# A nanobody against elongation factor 1-beta

The target, elongation factor 1-beta from Thermoprotei: MADVVAIVKIYPSEDVSDMESLILRISESLPNTYRIIANETIEIAYGYKALLLHIRFPENTEGGTEELESKILSVTGVSSVEIEAVSRVL

The starting binder, a 121-residue nanobody: EVQLVESGGGLVQPGGSLRLSCAASGFTSIRYYIIGWVRRAPGKGEELVAYIIPRVGYTDYADSVKGRFTISADISKNTAYLQMNSLRVEDTAVYYCAKWDFSPRPTEPHWGQGTLVTVSS

Computed backbone of the complex, before any changes:
Amino acid sequence: MADVVAIVKIYPSEDVSDMESLILRISESLPNTYRIIANETIEIAYGYKALLLHIRFPENTEGGTEELESKILSVTGVSSVEIEAVSRVL
Amino acid sequence: EVQLVESGGGLVQPGGSLRLSCAASGFTSIRYYIIGWVRRAPGKGEELVAYIIPRVGYTDYADSVKGRFTISADISKNTAYLQMNSLRVEDTAVYYCAKWDFSPRPTEPHWGQGTLVTVSS
């Protein structure tokens, strides 16, 4: 069981009002080898929140986090994506 | 200096229970890491038994222990626990507490000293 857990910070575009809808769209954009295991919202400026996702995926994923970043960035309502940190369990 | 100190191992009969503890020190809080248990039996490789991400409460288990073992964390005591129920002879191993850091690049885990669990009639 060689998996990676990535902490992914997502900056929503200004017109996003429903984080749950955004999370669902992100989930739909990802291949089934990625599992969103937790989500949080964090305030980065007064009245503006970013989405923090914990995403589990196989360690042997080609290109590391490249596909994950690309897929999330393509979702309507996502302005930018950062990989904050990773952990390889095992 | 990071330290992980396991306790709670011992000799138990099949069907019995044990609770392992992993007390952590030398870093701010287990809240910010992955904490888990890896076991090693003679002549076998390492098996990741269970892990928890205390910040978000996520847990996962090896198939071999699902339904029998429960991992938990008490952030206020900076301690993780592994409750082992319905123990079997094949659970006999040295159990190591491990901490995996979140960082920009994967790093090696920190290991405890291990605690021996022997399941025998």

The site lies mostly on the target's strands. It includes nonpolar V4, V5, I7, I37, A38, L52, A85 and V86, polar H54 and S87, and charged R35, E40, R56 and R88. Target loops add E59, V89 and L90.

Every structure and binding effect described here is a computational prediction, not a measurement. Numbering runs sequentially along each chain and follows no antibody scheme. From here on, target residues are marked "target", and all others belong to the binder. Each variant is built on and compared with the working design, the best one so far.

## CDR3 and CDR2 on the target's strands

Problem: Should I expect P106Q, in CDR3, to leave binding intact or change it?

Solution: Change it, much for the worse, the prediction says. P106 rests against target V86 and R88, whereas the glutamine variant cannot be placed reliably. A flexible, polar side chain may be a poor substitute for a nonpolar ring here.

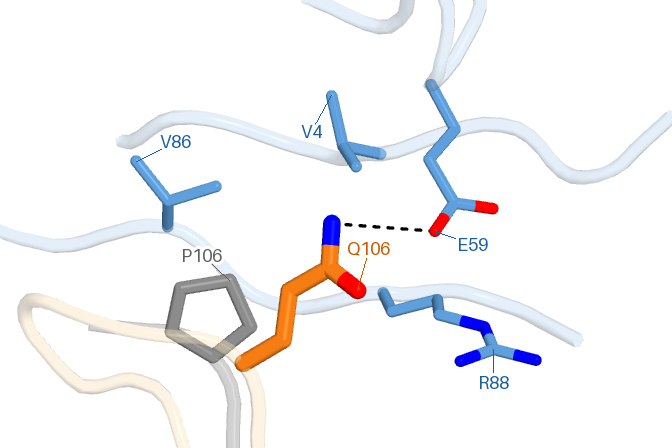
P106Q near target V4, E59, V86 and R88, with the old side chain gray, the new one orange and target residues blue. In every panel, a dashed line is a polar contact in that particular model; the text counts only contacts that most of the models share.

Problem: Good or bad for binding: F102R, S103R and P106W together in CDR3?

Solution: Very bad, as computed. Originally, F102 covers target V5, I7, A85, V86 and S87, S103 hydrogen-bonds to target V86, and P106 meets target V86 and R88. The variant has no dependable structure. Arginines plausibly suit this largely nonpolar patch poorly, but no single replacement can be blamed.

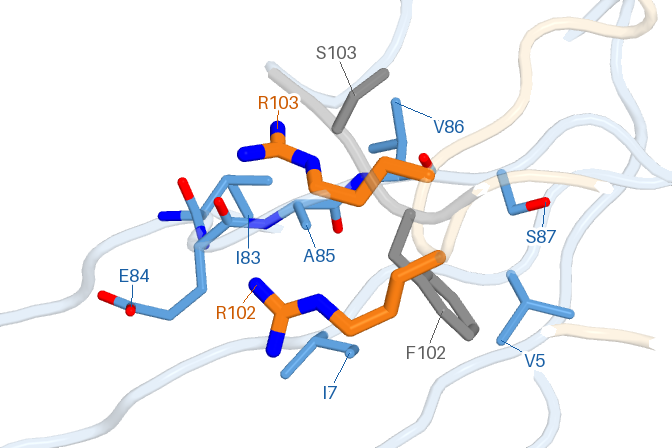
F102R and S103R, laid onto the earlier design's pose, near target V5, I7 and I83 through S87.

Problem: Briefly, what is the expected effect of R55S, in CDR2?

Solution: It is expected to diminish binding. R55 forms a salt bridge with target E40, which short, uncharged serine cannot do. The variant's placement is uncertain, so that loss is only a possible cause.

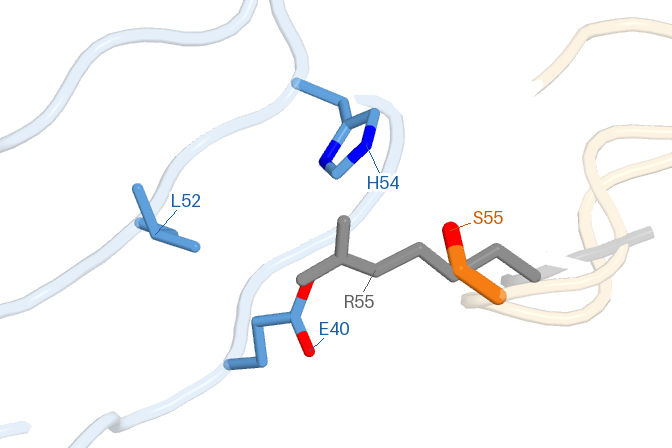
R55S near target E40, L52 and H54.

Problem: With P106W alone, is binding tightened or loosened?

Solution: Seemingly neither, in the model, so proline stays. Tryptophan keeps the contacts with target V86 and R88 and adds target V4 and S87, while framework L48 gains target V89. Since tryptophan is tolerated and glutamine is not, nonpolar surface may matter more here than size.

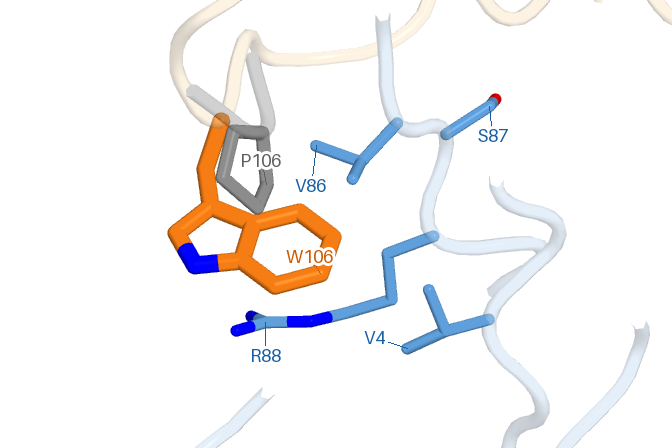
P106W beside target V4, V86, S87 and R88.

Problem: Will the target be bound less tightly after S103I?

Solution: Yes, less tightly, by prediction. S103 makes a backbone-to-backbone hydrogen bond with target V86, and no trustworthy arrangement emerges with isoleucine. Its branched bulk might hinder that pairing.

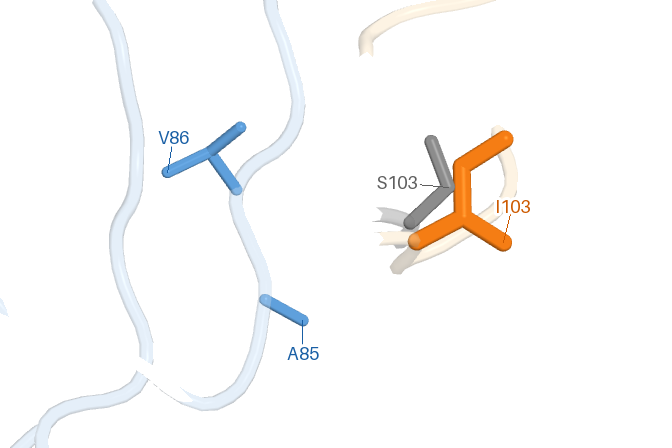
S103I beside target A85 and V86.

Problem: Suppose Y51W were present in CDR2. Would the nanobody become a poorer binder?

Solution: No, it is predicted to be a better one. Tyrosine touches target V89, while tryptophan also reaches target V5 and R56. The larger ring probably fills the space between the valines and the arginine more fully. Y51W enters the working design.

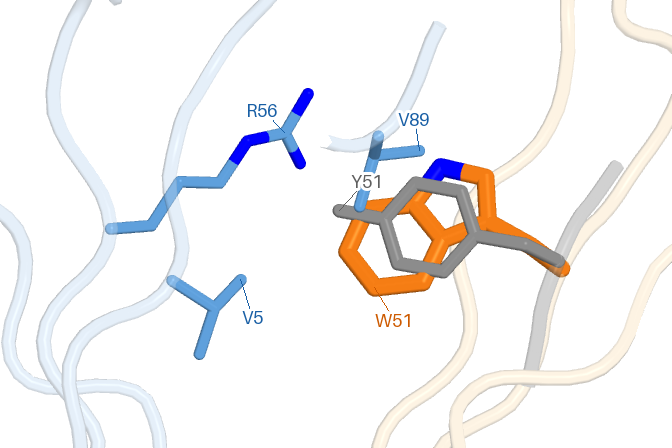
Y51W among target V5, R56 and V89.

## Around target V86 and I7

Problem: Should I expect R105E, in CDR3, to leave binding intact or change it?

Solution: Leave it intact, as modelled. Arginine only grazes target V86 and glutamate makes no lasting contact, which may be why reversing the charge matters little. The replacement is not kept.

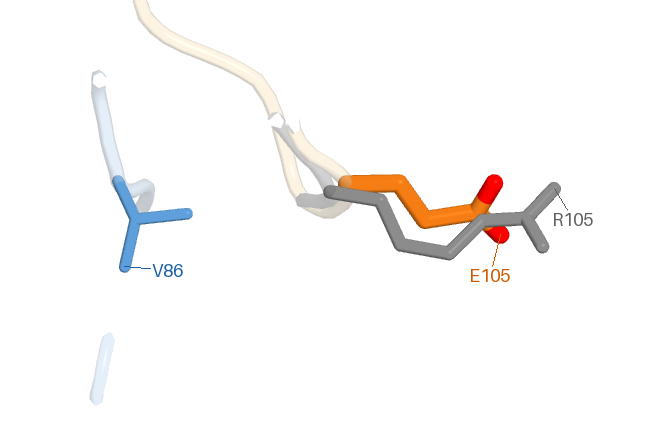
R105E near target V86.

Problem: Good or bad for binding: S103G?

Solution: Neither, by prediction. Glycine preserves the backbone hydrogen bond to target V86, suggesting that serine's side chain is dispensable. Elsewhere, F102 gains contact with target A85 and Y58 loses a hydrogen bond to target R35. The working design is unchanged.

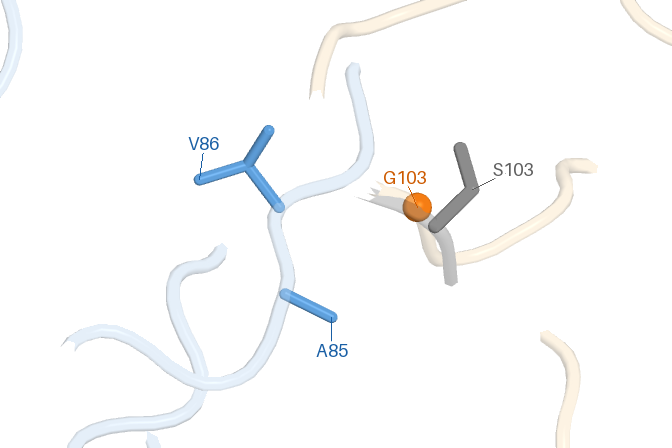
S103G beside target A85 and V86.

Problem: In short, what is the expected effect of combining I30V, in CDR1, with S103G and R105E?

Solution: It is expected to enhance binding. Contacts at these positions do not explain why: residue 30 still has no stable partner, while 103 still bonds to target V86 and 105 skims it. Elsewhere, Y32 gains packing against target I7 and H54 and a hydrogen bond to target E40, and W51 loses target V5. I30V is not tested alone, so the credit belongs to the combination. All three replacements are carried forward.

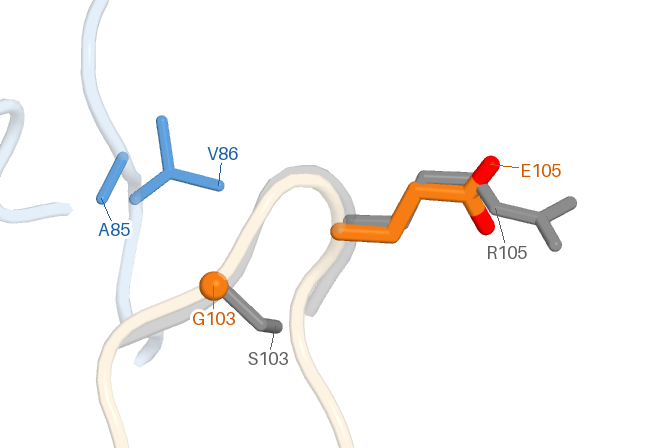
S103G and R105E near target A85 and V86.

Problem: With R31E and Y32F in CDR1, plus F102P, is binding tightened or loosened?

Solution: Greatly loosened, by the look of the model. Residue 31 has no steady contact either way. Lacking the hydroxyl, F32 loses target E40, though it keeps target I7 and H54 and adds target L52. P102 retains only target I7 from phenylalanine's broad footprint, while I34 gains target V5. Either loss could hurt, and the replacements' effects cannot be separated.

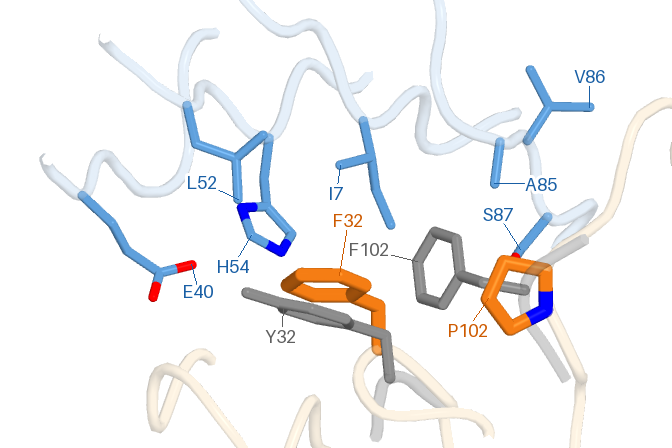
F102P and Y32F among target I7, E40, L52, H54 and A85 through S87.

Problem: Will the target be bound less tightly after F102K?

Solution: Yes, far less tightly, as computed. Lysine still reaches target V5, I7, A85 and S87 but loses target V86, and I34 gains target V5. A thin, charged chain is probably a poor match for the nonpolar surface that the ring covers.

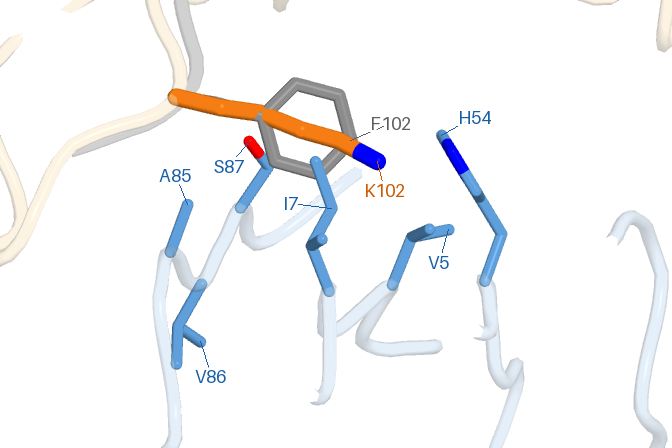
F102K near target V5, I7 and A85 through S87.

## CDR2 and the strand around target A38

Problem: Suppose V56Y were present. Would the nanobody become a poorer binder?

Solution: Yes, a poorer one, in the prediction. Valine nestles against target A38, E40 and H54. Tyrosine keeps target A38 and H54 but trades packing on target E40 for a hydrogen bond. That bond may not repay the cost of fitting in a large ring.

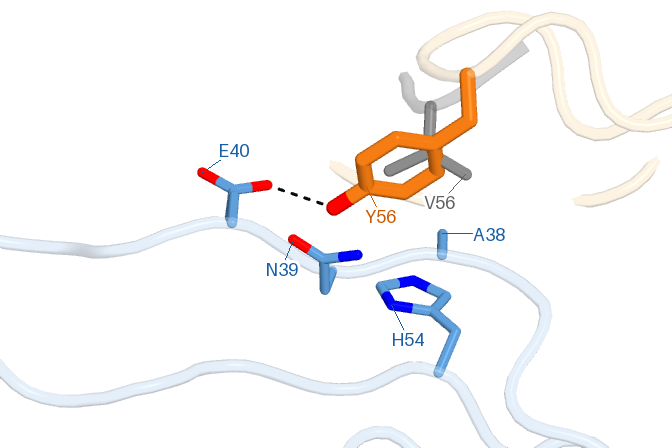
V56Y beside target A38, N39, E40 and H54.

Problem: Should I expect Y58V to leave binding intact or change it?

Solution: Expect a large change for the worse. Both side chains lie against target I37, but valine cannot make tyrosine's hydrogen bond to target R56. The ring's reach and its hydroxyl likely matter. New contacts from W100 and E108 to target R88 do not compensate.

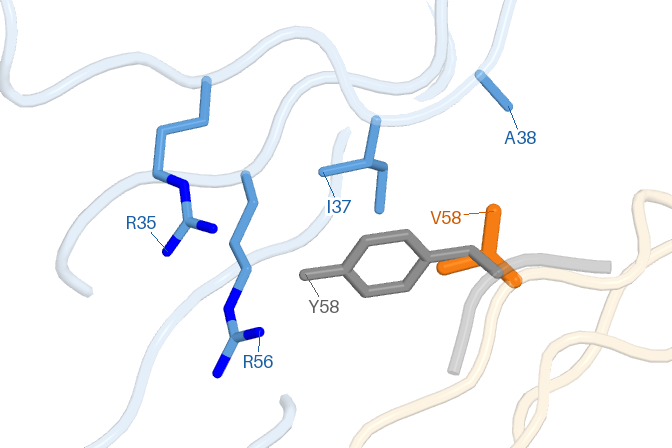
Y58V near target R35, I37, A38 and R56.

## CDR3 and CDR1 along target A85 to L90

Problem: Good or bad for binding: F102Y?

Solution: Good, according to the model. Tyrosine keeps the ring's contacts with target V5, I7, A85, V86 and S87. Elsewhere, I34 gains target V5 and E108 forms a salt bridge with target R88, while R55 loses its bridge to target E40. The new hydroxyl has no evident partner, so the benefit may be indirect. F102Y joins the working design.

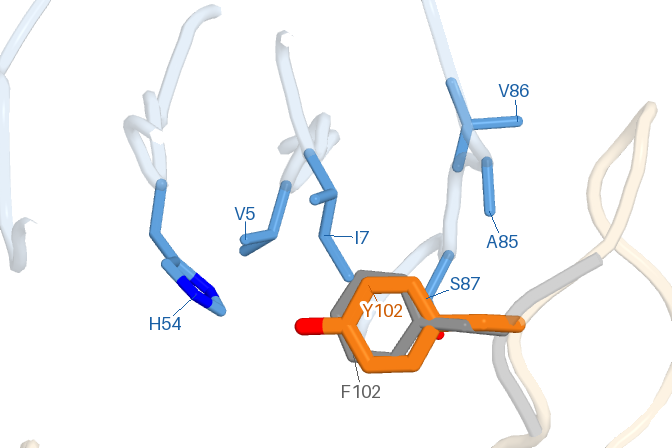
F102Y near target V5, I7 and A85 through S87.

Problem: What is the expected effect of Y102M?

Solution: It is expected to diminish binding. Methionine touches the same target residues, but a flexible chain may cover them less well than a flat ring. Y32 also loses target E40 and H54 while gaining target E84. Added contacts from W51 to target V5 and from I53 to target H54 do not make up the difference.

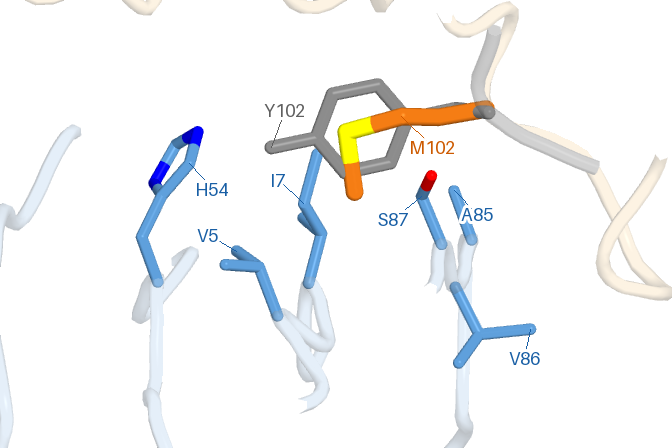
Y102M near target V5, I7, H54 and A85 through S87.

Problem: With E105V, is binding tightened or loosened?

Solution: Seemingly neither, as computed. Both side chains merely brush target V86, consistent with a peripheral position that accepts varied chemistry. E105 stays.

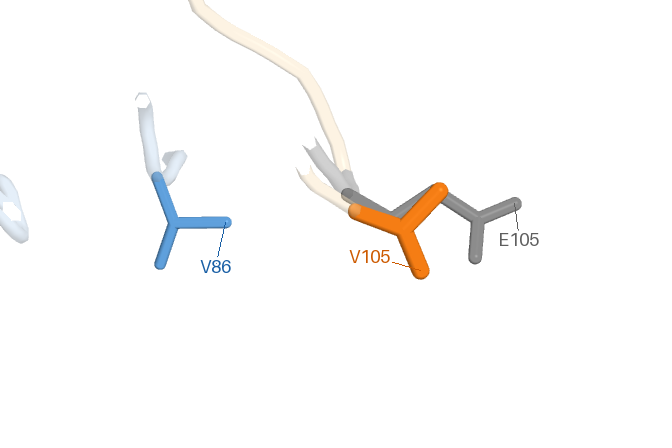
E105V near target V86.

Problem: Will the target be bound less tightly after I34V, in CDR1?

Solution: Yes, weaker binding is predicted. Isoleucine spans target V5 and V89, while valine, one carbon smaller, reaches only the latter. Hydrogen bonds from W100 to target R88 and from D101 to target S87 also disappear, although R55 regains its bridge to target E40. The extra carbon may help seat the neighboring CDR3.

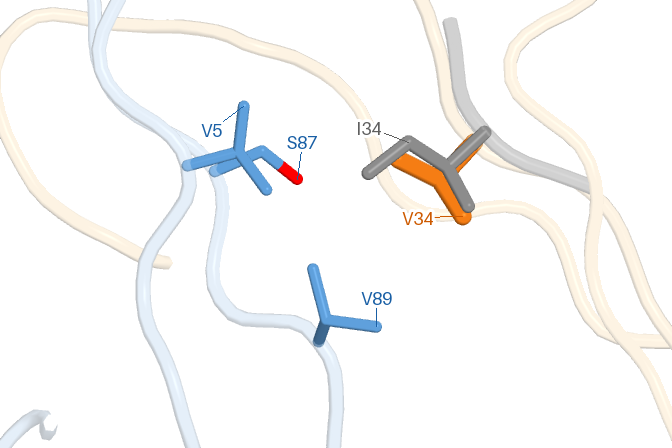
I34V among target V5, S87 and V89.

Problem: Suppose Y102A were present. Would the nanobody become a poorer binder?

Solution: Yes, a far poorer one, in the model. All the ring's packing vanishes, and alanine makes only a backbone hydrogen bond to target S87, while D101 loses its own. Y32 trades packing on target E40 for target L52, and R55 regains its salt bridge. Uncovering the nonpolar patch is the likely cost.

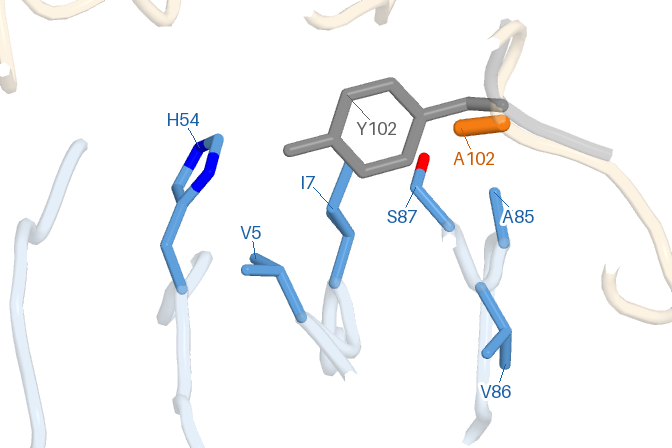
Y102A near target V5, I7 and A85 through S87.

Problem: Should I expect W100T, in CDR3, to leave binding intact or change it?

Solution: Change it for the better, the prediction says. Threonine keeps tryptophan's hydrogen bond to the backbone of target R88 and its packing against target R88 and L90. It gives up target V89 but adds a hydrogen bond to target S87. I34 now reaches target S87 and L90, and W51 also meets target L90, suggesting that the smaller residue lets its neighbors close in. W100T is kept.

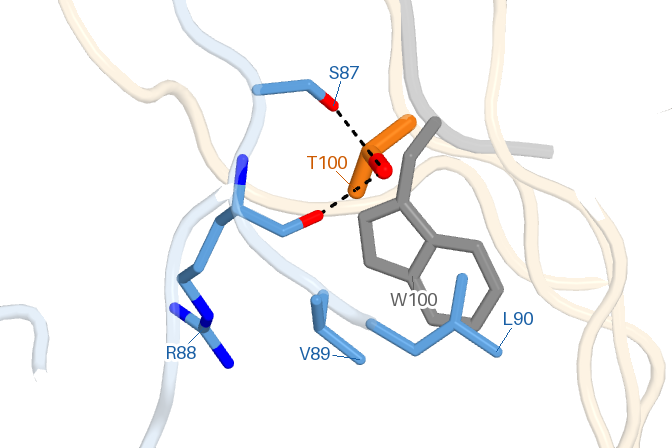
W100T beside target S87, R88, V89 and L90.

## The interface as a whole

The best design carries I30V, Y51W, W100T, F102Y, S103G and R105E, and is predicted to bind far better than the starting nanobody.

Its sequence: EVQLVESGGGLVQPGGSLRLSCAASGFTSVRYYIIGWVRRAPGKGEELVAWIIPRVGYTDYADSVKGRFTISADISKNTAYLQMNSLRVEDTAVYYCAKTDYGPEPTEPHWGQGTLVTVSS

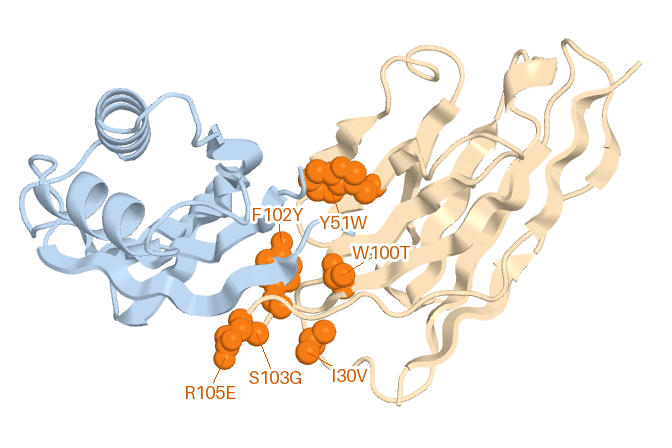
The final complex, with the target pale blue, the binder pale orange and side chains that differ from the start as orange spheres.

The predictions favor thorough coverage of the target's nonpolar surface. Position 102 needs an aromatic ring over target V5, I7 and A85 through S87, with tyrosine the best of those tried. Around target V89 and L90, isoleucine is preferred at 34 and tryptophan at 51. Position 106 accepts proline or tryptophan, and compact valine suits 56.

They also favor well-placed polar groups: threonine at 100 for target S87 and the backbone of target R88, and tyrosine at 58, which bonds to target R56 or, in the final design, target R35. Position 103 pairs with target V86 through its backbone and does best when small. Y32, D60 and E108 pair with target E40, R56 and R88 respectively, though none is tested alone. Arginine is preferred to serine at 55, although its salt bridge comes and goes, and position 105 is permissive.

The models argue against alanine, lysine or methionine at 102, glutamine at 106, isoleucine at 103, tyrosine at 56 and valine at 34 or 58. Bulk appears to help only where it fits, with large rings favored at 51, 58 and 102 and small residues at 56, 100 and 103.